Nanobody design review: a flavodoxin-like domain from Candidatus Woesearchaeota

The target is a flavodoxin-like domain-containing protein from Candidatus Woesearchaeota, and its sequence here may cover just one domain.

Target sequence: MKTLVVFYSMTGMTKEIAVHISEKLDCDIEEIFDVKTRKGILGFIKSGFESVFRIMPKIKETGLNPENYGLIIIGTPVWAGNMASPVRTYLFQNNEKLDKVAFFCTMQGNDNKKIFLEMERVSESEPLACLALTDSEIKQEKHIKKVKEFIKKIKDSGKR

Starting nanobody (VHH): QVQLVESGGGSVQAGGSLRLSCAASGTLSDFRSVGWFRQAPGKEREGVAALSLRYGRTYYADSVKGRFTVSLDNAKNTVYLQMNSLKPEDTALYYCAAGTPPMGKKIRASDFDYWGQGTQVTVSA

Predicted complex (target, then binder):
Amino acid sequence: MKTLVVFYSMTGMTKEIAVHISEKLDCDIEEIFDVKTRKGILGFIKSGFESVFRIMPKIKETGLNPENYGLIIIGTPVWAGNMASPVRTYLFQNNEKLDKVAFFCTMQGNDNKKIFLEMERVSESEPLACLALTDSEIKQEKHIKKVKEFIKKIKDSGKR
Amino acid sequence: QVQLVESGGGSVQAGGSLRLSCAASGTLSDFRSVGWFRQAPGKEREGVAALSLRYGRTYYADSVKGRFTVSLDNAKNTVYLQMNSLKPEDTALYYCAAGTPPMGKKIRASDFDYWGQGTQVTVSA
């Protein structure tokens, strides 16, 4: 199944996981970029506000059309308990083009199945698999096993 | 584990209607989708209509949208395809199918694990 990994990353943690997944699957990868800056304390407040209130900020036009892929894996950091607002924009703008999906997120905390339900709702697609990783798990290299399990679940669901 | 048995096929003149039925033996509780495919002689099997069991959302091929309706009667464990305004190009062997994996936004045969034997629909000009 032709696969694309799409992600947003601000600190590099989500990017690290997206790259790892794309290398394991030997697939295409694309980063979502903001049109407007999020630097400084005002950028921090804006980012939290947008995620809490489900705002969809403008993002830069992506170069890869998700309609050309059978599987889109979407990665997001967790902002204020939700997906990053640029990821919400991507999912909303492309939901009719997203065929099969899988989701992953990176976060400081634990236990956030709510984010994947919201990503499912906005994308209008039930994910084949979901993966939540904490910064601690990544630093402790516990993510390697979890990414392998995530990929296996994807392959088991998409086989046939 | 489910067995699917289609009925309701037959011959009809263009402009007519038919309702196909698909009786499911066994539970559909672990399934994500039910739907209908068709295959005309010399052509590839194509998706006609499907129902997402998770969302209750229906999907249709462009060629049948507005004319065909897929539905499920939970009490009878039966999937229906109501076919209105039939055209000669709708002539095909129609298959009922059910799938366990999440379906995408396209009706794909690879997402369906269980298949009926098919029922013939013939639409004469």

The site includes the target's E124–L128 loop, the nearby helical residues E120 and S123, a stretch from N95 to the strand residue K100, and the C-terminal end around S157 and R160. Much of it is acidic. Numbering is sequential along each chain and follows no antibody scheme.

Every structure and outcome here is computed, and none comes from a laboratory measurement. Each candidate carries substitutions in the binder and is compared with the template, the best design so far, which is initially the starting nanobody.

For R32Q in CDR1 with S110Y in CDR3, the predicted binding outlook is negative. Glutamine still rests against the target's E126 but lacks the charge for arginine's salt bridge. Tyrosine trades serine's hydrogen bond to the target's R160 backbone for glancing contacts. Either loss could explain the decline, and the template stays.

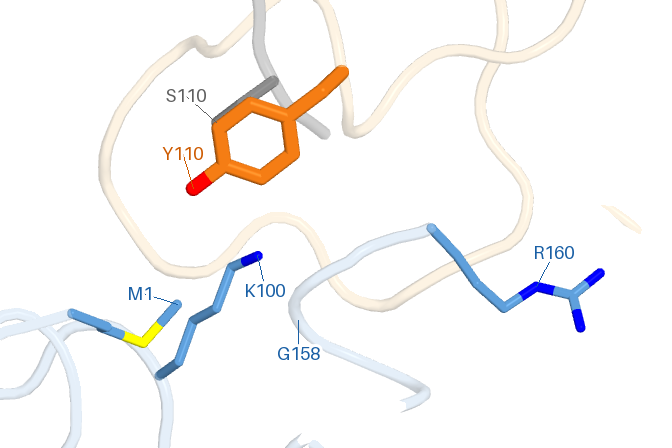
S110Y beside target M1, K100, G158 and R160, with the old side chain gray, the new one orange and target residues blue. Throughout, dashed lines are the polar contacts of just the one model drawn; a bond that most other predictions lack is treated as absent in the text.

The complex with Y55I in CDR2 and G104A and D111F in CDR3 is predicted to be much looser than the template's. The binder's Y55 hydrogen-bonds to the target's E120 and E126 backbone, G104 grazes its D99 and K100, and D111 forms a salt bridge with its K100. Phenylalanine cannot keep that bridge, but the candidate has no reliable pose to show which substitution matters.

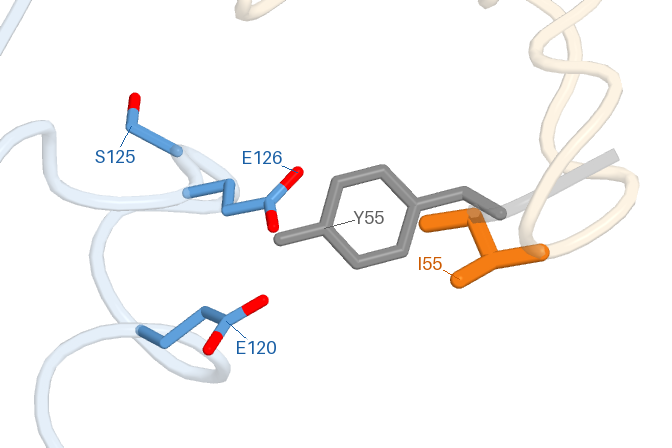
Y55I with target E120, S125 and E126.

Y55L in CDR2 and G99A in CDR3, applied together, yield a tighter predicted binder. Leucine gives up tyrosine's hydrogen bonds and lies against the target's E120, S125 and E126, while binder position 99 makes no lasting contact before or after. Nearby, the binder's R54 gains packing on target E120, its R57 a salt bridge to E96, and its K106 contact with D99. A smaller side chain may let the loops settle closer, though neither substitution is tested alone. Both enter the template.

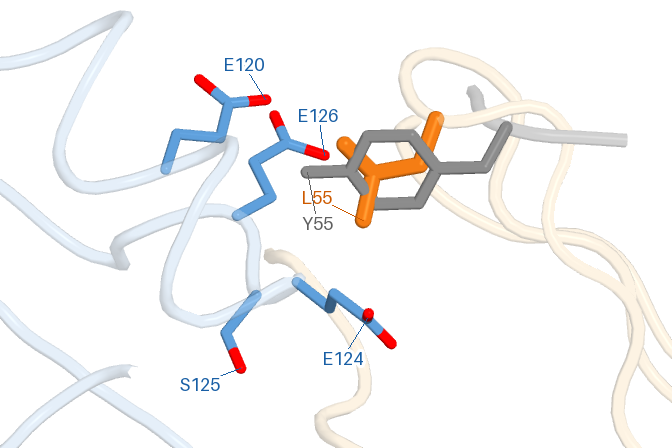
Y55L with target E120, E124, S125 and E126.

Think of M103Y with K105L, both in CDR3, as a large predicted downgrade. The binder's M103 has no stable contact, but its K105 hydrogen-bonds to the target backbone at N95, L98, S123 and E124, and to S125. A lysine's ammonium group suits such a cluster of oxygens, and leucine has nothing to offer them. That is the likelier reason no dependable pose emerges.

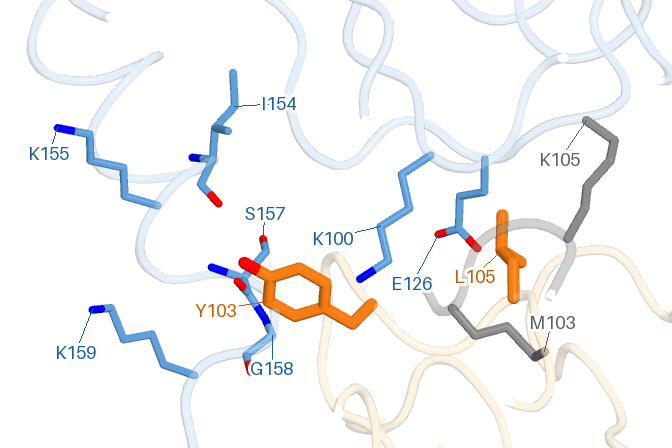
K105L and M103Y laid onto the earlier design's pose, with target K100, E126 and residues from I154 to K159.

Introducing P102V, D111A and D113Y into CDR3 is expected to lower binding. Valine covers the target's E126 and L128 as proline does, and tyrosine turns a slight contact with its R160 into packing, adding a hydrogen bond to its G158 backbone. Alanine loses the salt bridge to target K100, which may outweigh those gains. The template stands.

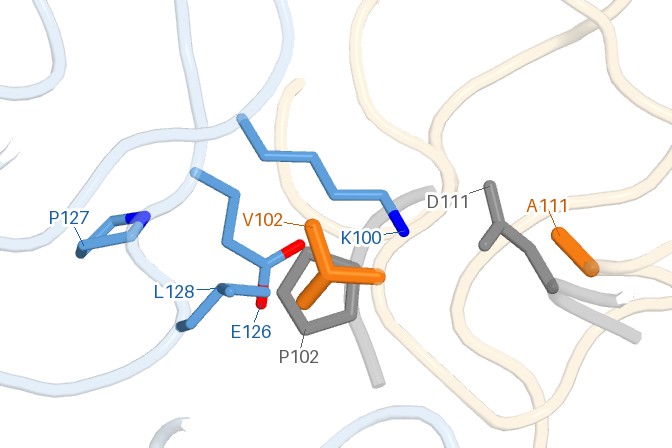
P102V and D111A with target K100, E126, P127 and L128.

For F31Y and R32K in CDR1 with L53I in CDR2, the predicted outlook is neutral. Lysine keeps both the packing and the salt bridge with the target's E126, suggesting that either positive side chain serves. Binder positions 31 and 53 stay clear of the target. The binder's R54 exchanges packing for a salt bridge to that same glutamate, and nothing is carried forward.

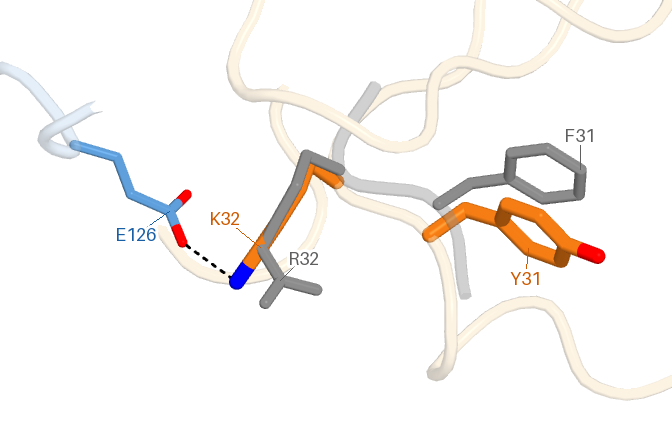
R32K and F31Y with target E126.

The complex with S52P and R54D in CDR2 and G104S in CDR3 is modelled as much weaker, without a credible pose. The binder's S52 and G104 only brush the target, whereas R54 lies against target E120 and E126 and pairs with E120. An aspartate there would probably be repelled, although proline could also distort the loop.

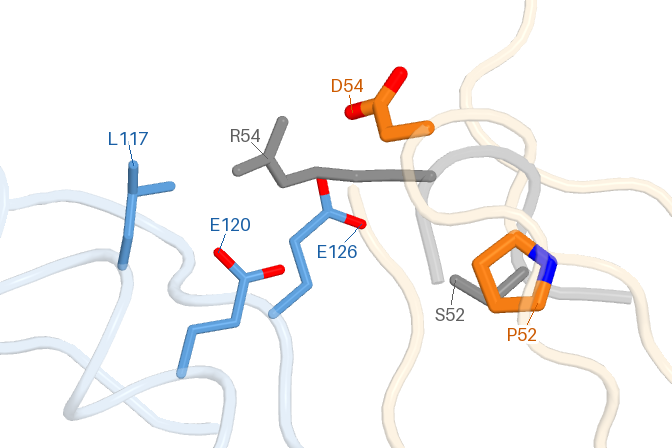
R54D and S52P with target L117, E120 and E126.

F31Y in CDR1, L53I in CDR2 and P101Y in CDR3 together yield a tighter predicted binder. Proline touches the target's S157, and the larger tyrosine reaches R160 as well, a residue whose long, flat-tipped side chain suits an aromatic partner. The binder's R54 again swaps some packing for a salt bridge to target E126. F31Y and L53I make no lasting contact and appeared in a neutral candidate, so P101Y is the likeliest contributor, though it is not isolated. All three join the template.

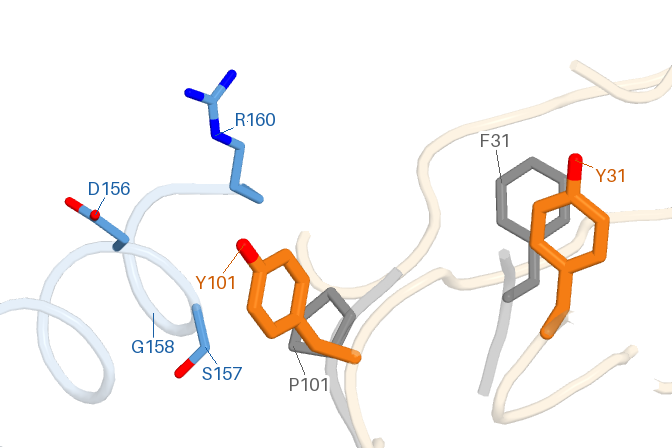
P101Y and F31Y with target D156, S157, G158 and R160.

Think of Y101F, R108Y and D111E, all in CDR3, as a steep downgrade in predicted binding. Phenylalanine keeps the target's S157 but loses its R160. Replacing the binder's R108 removes a like-charge approach to target K100, but also the salt bridge to target D99. Glutamate at 111 still pairs with that lysine, so the two lost interactions are the more plausible causes.

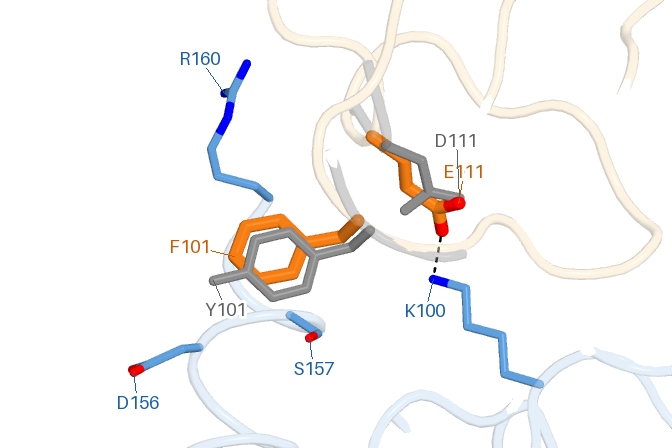
Y101F and D111E with target K100, D156, S157 and R160.

Introducing L55P and R57K in CDR2 with D111N in CDR3 is predicted to lower binding sharply, leaving the pose uncertain. Proline may bend the loop where leucine lies on target E120, S125 and E126, and asparagine lacks the charge that pairs with target K100. Lysine could in principle retain arginine's salt bridge to target E124.

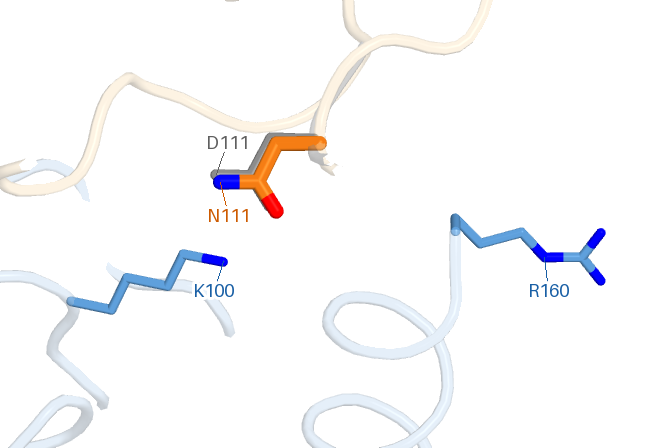
D111N laid onto the earlier design's pose, with target K100 and R160.

For R54P and R57W in CDR2 with G104K in CDR3, the predicted outlook is strongly negative. The two arginines supply the binder's salt bridges to target E120, E124 and E126, and neither replacement is charged. Lysine also adds bulk and like charge where glycine skims the target's K100. With no reliable pose, these effects cannot be separated.

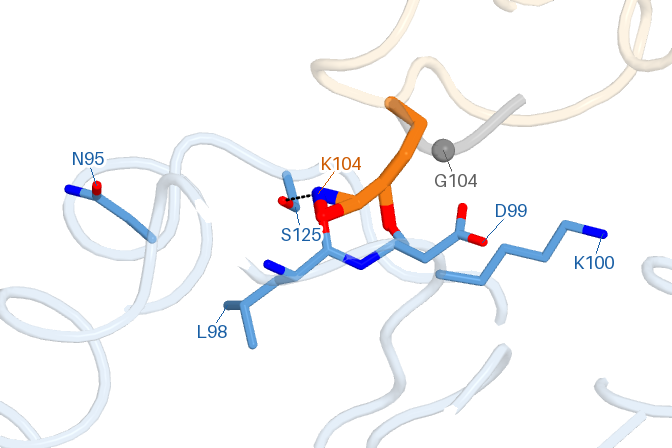
G104K with target N95, L98, D99, K100 and S125.

The complex with R32K in CDR1 and T100S in CDR3 is predicted to be about as tight as the template's. Lysine again holds the target's E126. Serine just reaches target R160, where threonine has no lasting contact, and the binder's D111 gains a backbone hydrogen bond to that arginine. These additions bring no clear benefit, and the template is unchanged.

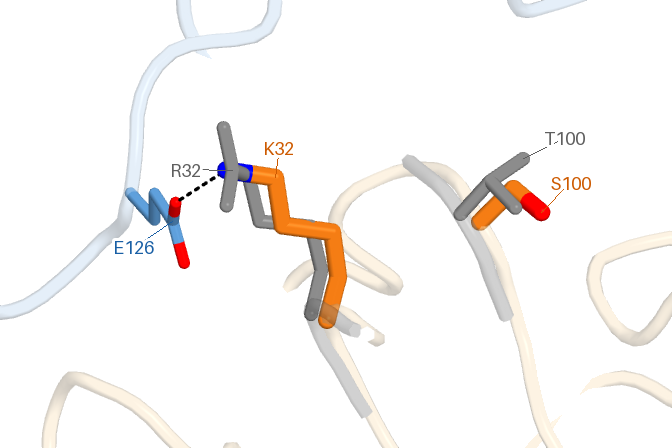
R32K and T100S with target E126.

G104H, D111S and D113N, applied to CDR3, yield a far looser predicted binder with no dependable pose. Serine cannot form aspartate's salt bridge with target K100, histidine may crowd the space beside target D99 and K100, and asparagine removes a negative charge near target R160. Every candidate that replaces the binder's G104 fares badly, but always with other substitutions present.

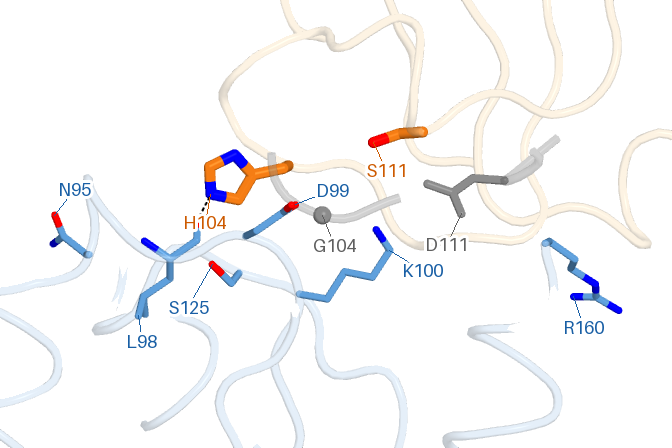
G104H and D111S with target N95, L98, D99, K100, S125 and R160.

Think of D111K with D113E in CDR3 as a major predicted downgrade. The binder's D113 only grazes the target's R160, and glutamate preserves its charge. D111K, however, replaces the partner of target K100 with another lysine. Repulsion is the natural inference, though the pose is too uncertain to confirm it.

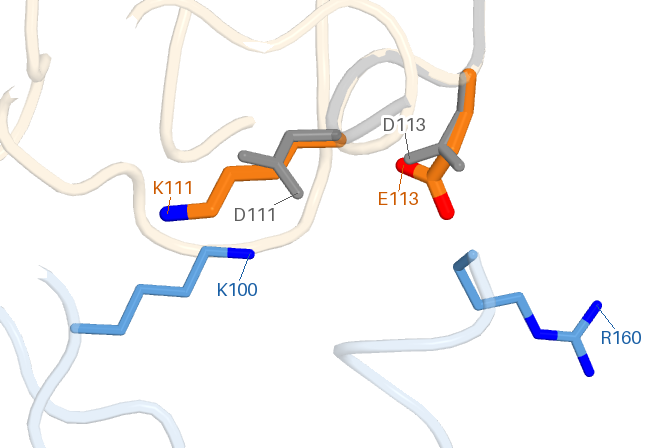
D111K and D113E laid onto the earlier design's pose, with target K100 and R160.

Introducing Y59K in CDR2 with P102Q and D113R in CDR3 is expected to lower binding greatly, and no convincing pose results. The binder's Y59 has no stable contact to lose. Glutamine puts a flexible polar group where proline covers target E126 and L128, while arginine brings a like charge toward target R160. Either could be responsible.

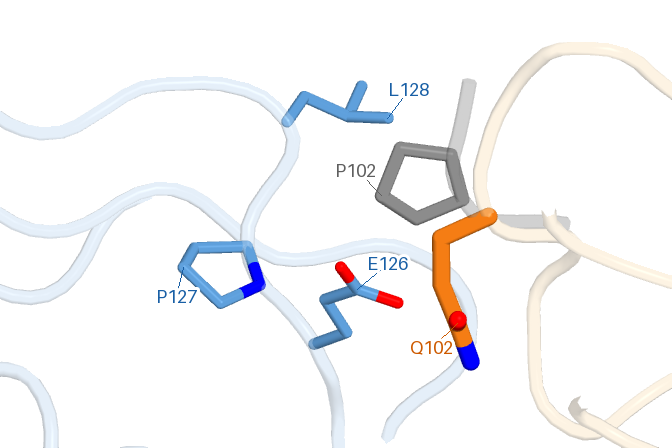
P102Q with target E126, P127 and L128.

For L55Y in CDR2 with D113Y in CDR3, the predicted outlook is very poor. Tyrosine at 55 regains its hydrogen bond to the target's E120 but loses leucine's packing on S125 and E126. The binder's R57 also loses its salt bridge to target E124, and its K106 leaves target D99. Tyrosine at 113 gains backbone hydrogen bonds along target G158–R160, yet both candidates containing it decline. The result fits a preference for leucine at 55 without isolating it.

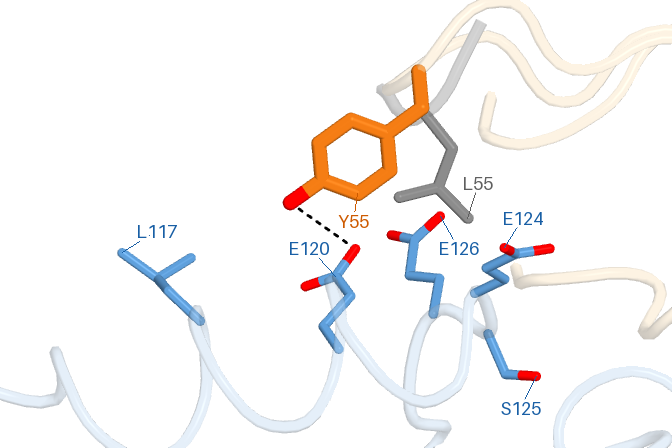
L55Y with target L117, E120, E124, S125 and E126.

The complex with R32K in CDR1 and R57K in CDR2 is predicted to hold about as well as the template's. The lysines preserve the salt bridges to target E126 and E124, respectively. This suggests that charge is what counts at both positions, and that R57K is unlikely to explain the decline alongside L55P and D111N. The template is retained.

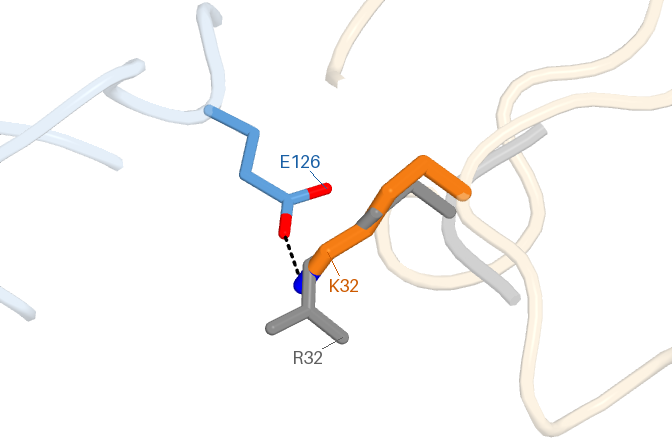
R32K with target E126.

The best design overall carries F31Y, L53I, Y55L, G99A and P101Y. It is predicted to bind far better than the starting nanobody, with a confidently modelled interface.

Final sequence: QVQLVESGGGSVQAGGSLRLSCAASGTLSDYRSVGWFRQAPGKEREGVAALSIRLGRTYYADSVKGRFTVSLDNAKNTVYLQMNSLKPEDTALYYCAAATYPMGKKIRASDFDYWGQGTQVTVSA

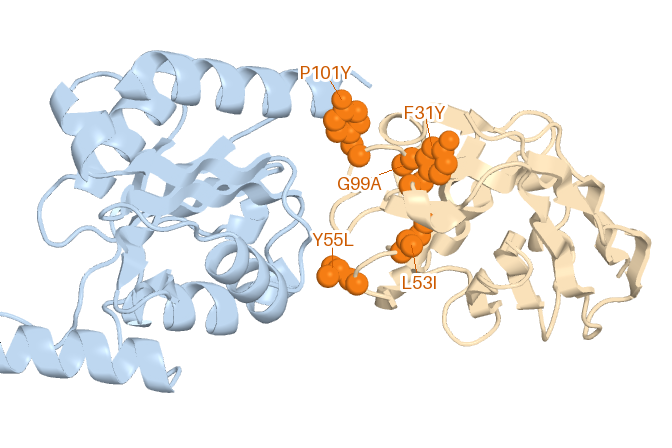
The final complex, with the target pale blue, the binder pale orange and side chains that differ from the start shown as orange spheres.

The predictions favor a binder that matches this site's charges. They favor arginine or lysine at binder positions 32 and 57 and arginine at 54, facing target E120, E124 and E126. In CDR3 they favor K105 among the target's backbone oxygens, R108 against its D99, and an acid at 111 against its K100, with aspartate the better supported choice. For packing, they favor leucine at 55 over target E120, S125 and E126, tyrosine at 101 against S157 and R160, and proline at 102 over E126 and L128.

They disfavor neutralizing or reversing those charges, putting proline into CDR2 and enlarging the binder's G104, although all of this evidence comes from combined substitutions. Added contacts at the target's C-terminal end, such as those from D113Y, do not rescue the predicted binding of candidates that lose a salt bridge elsewhere.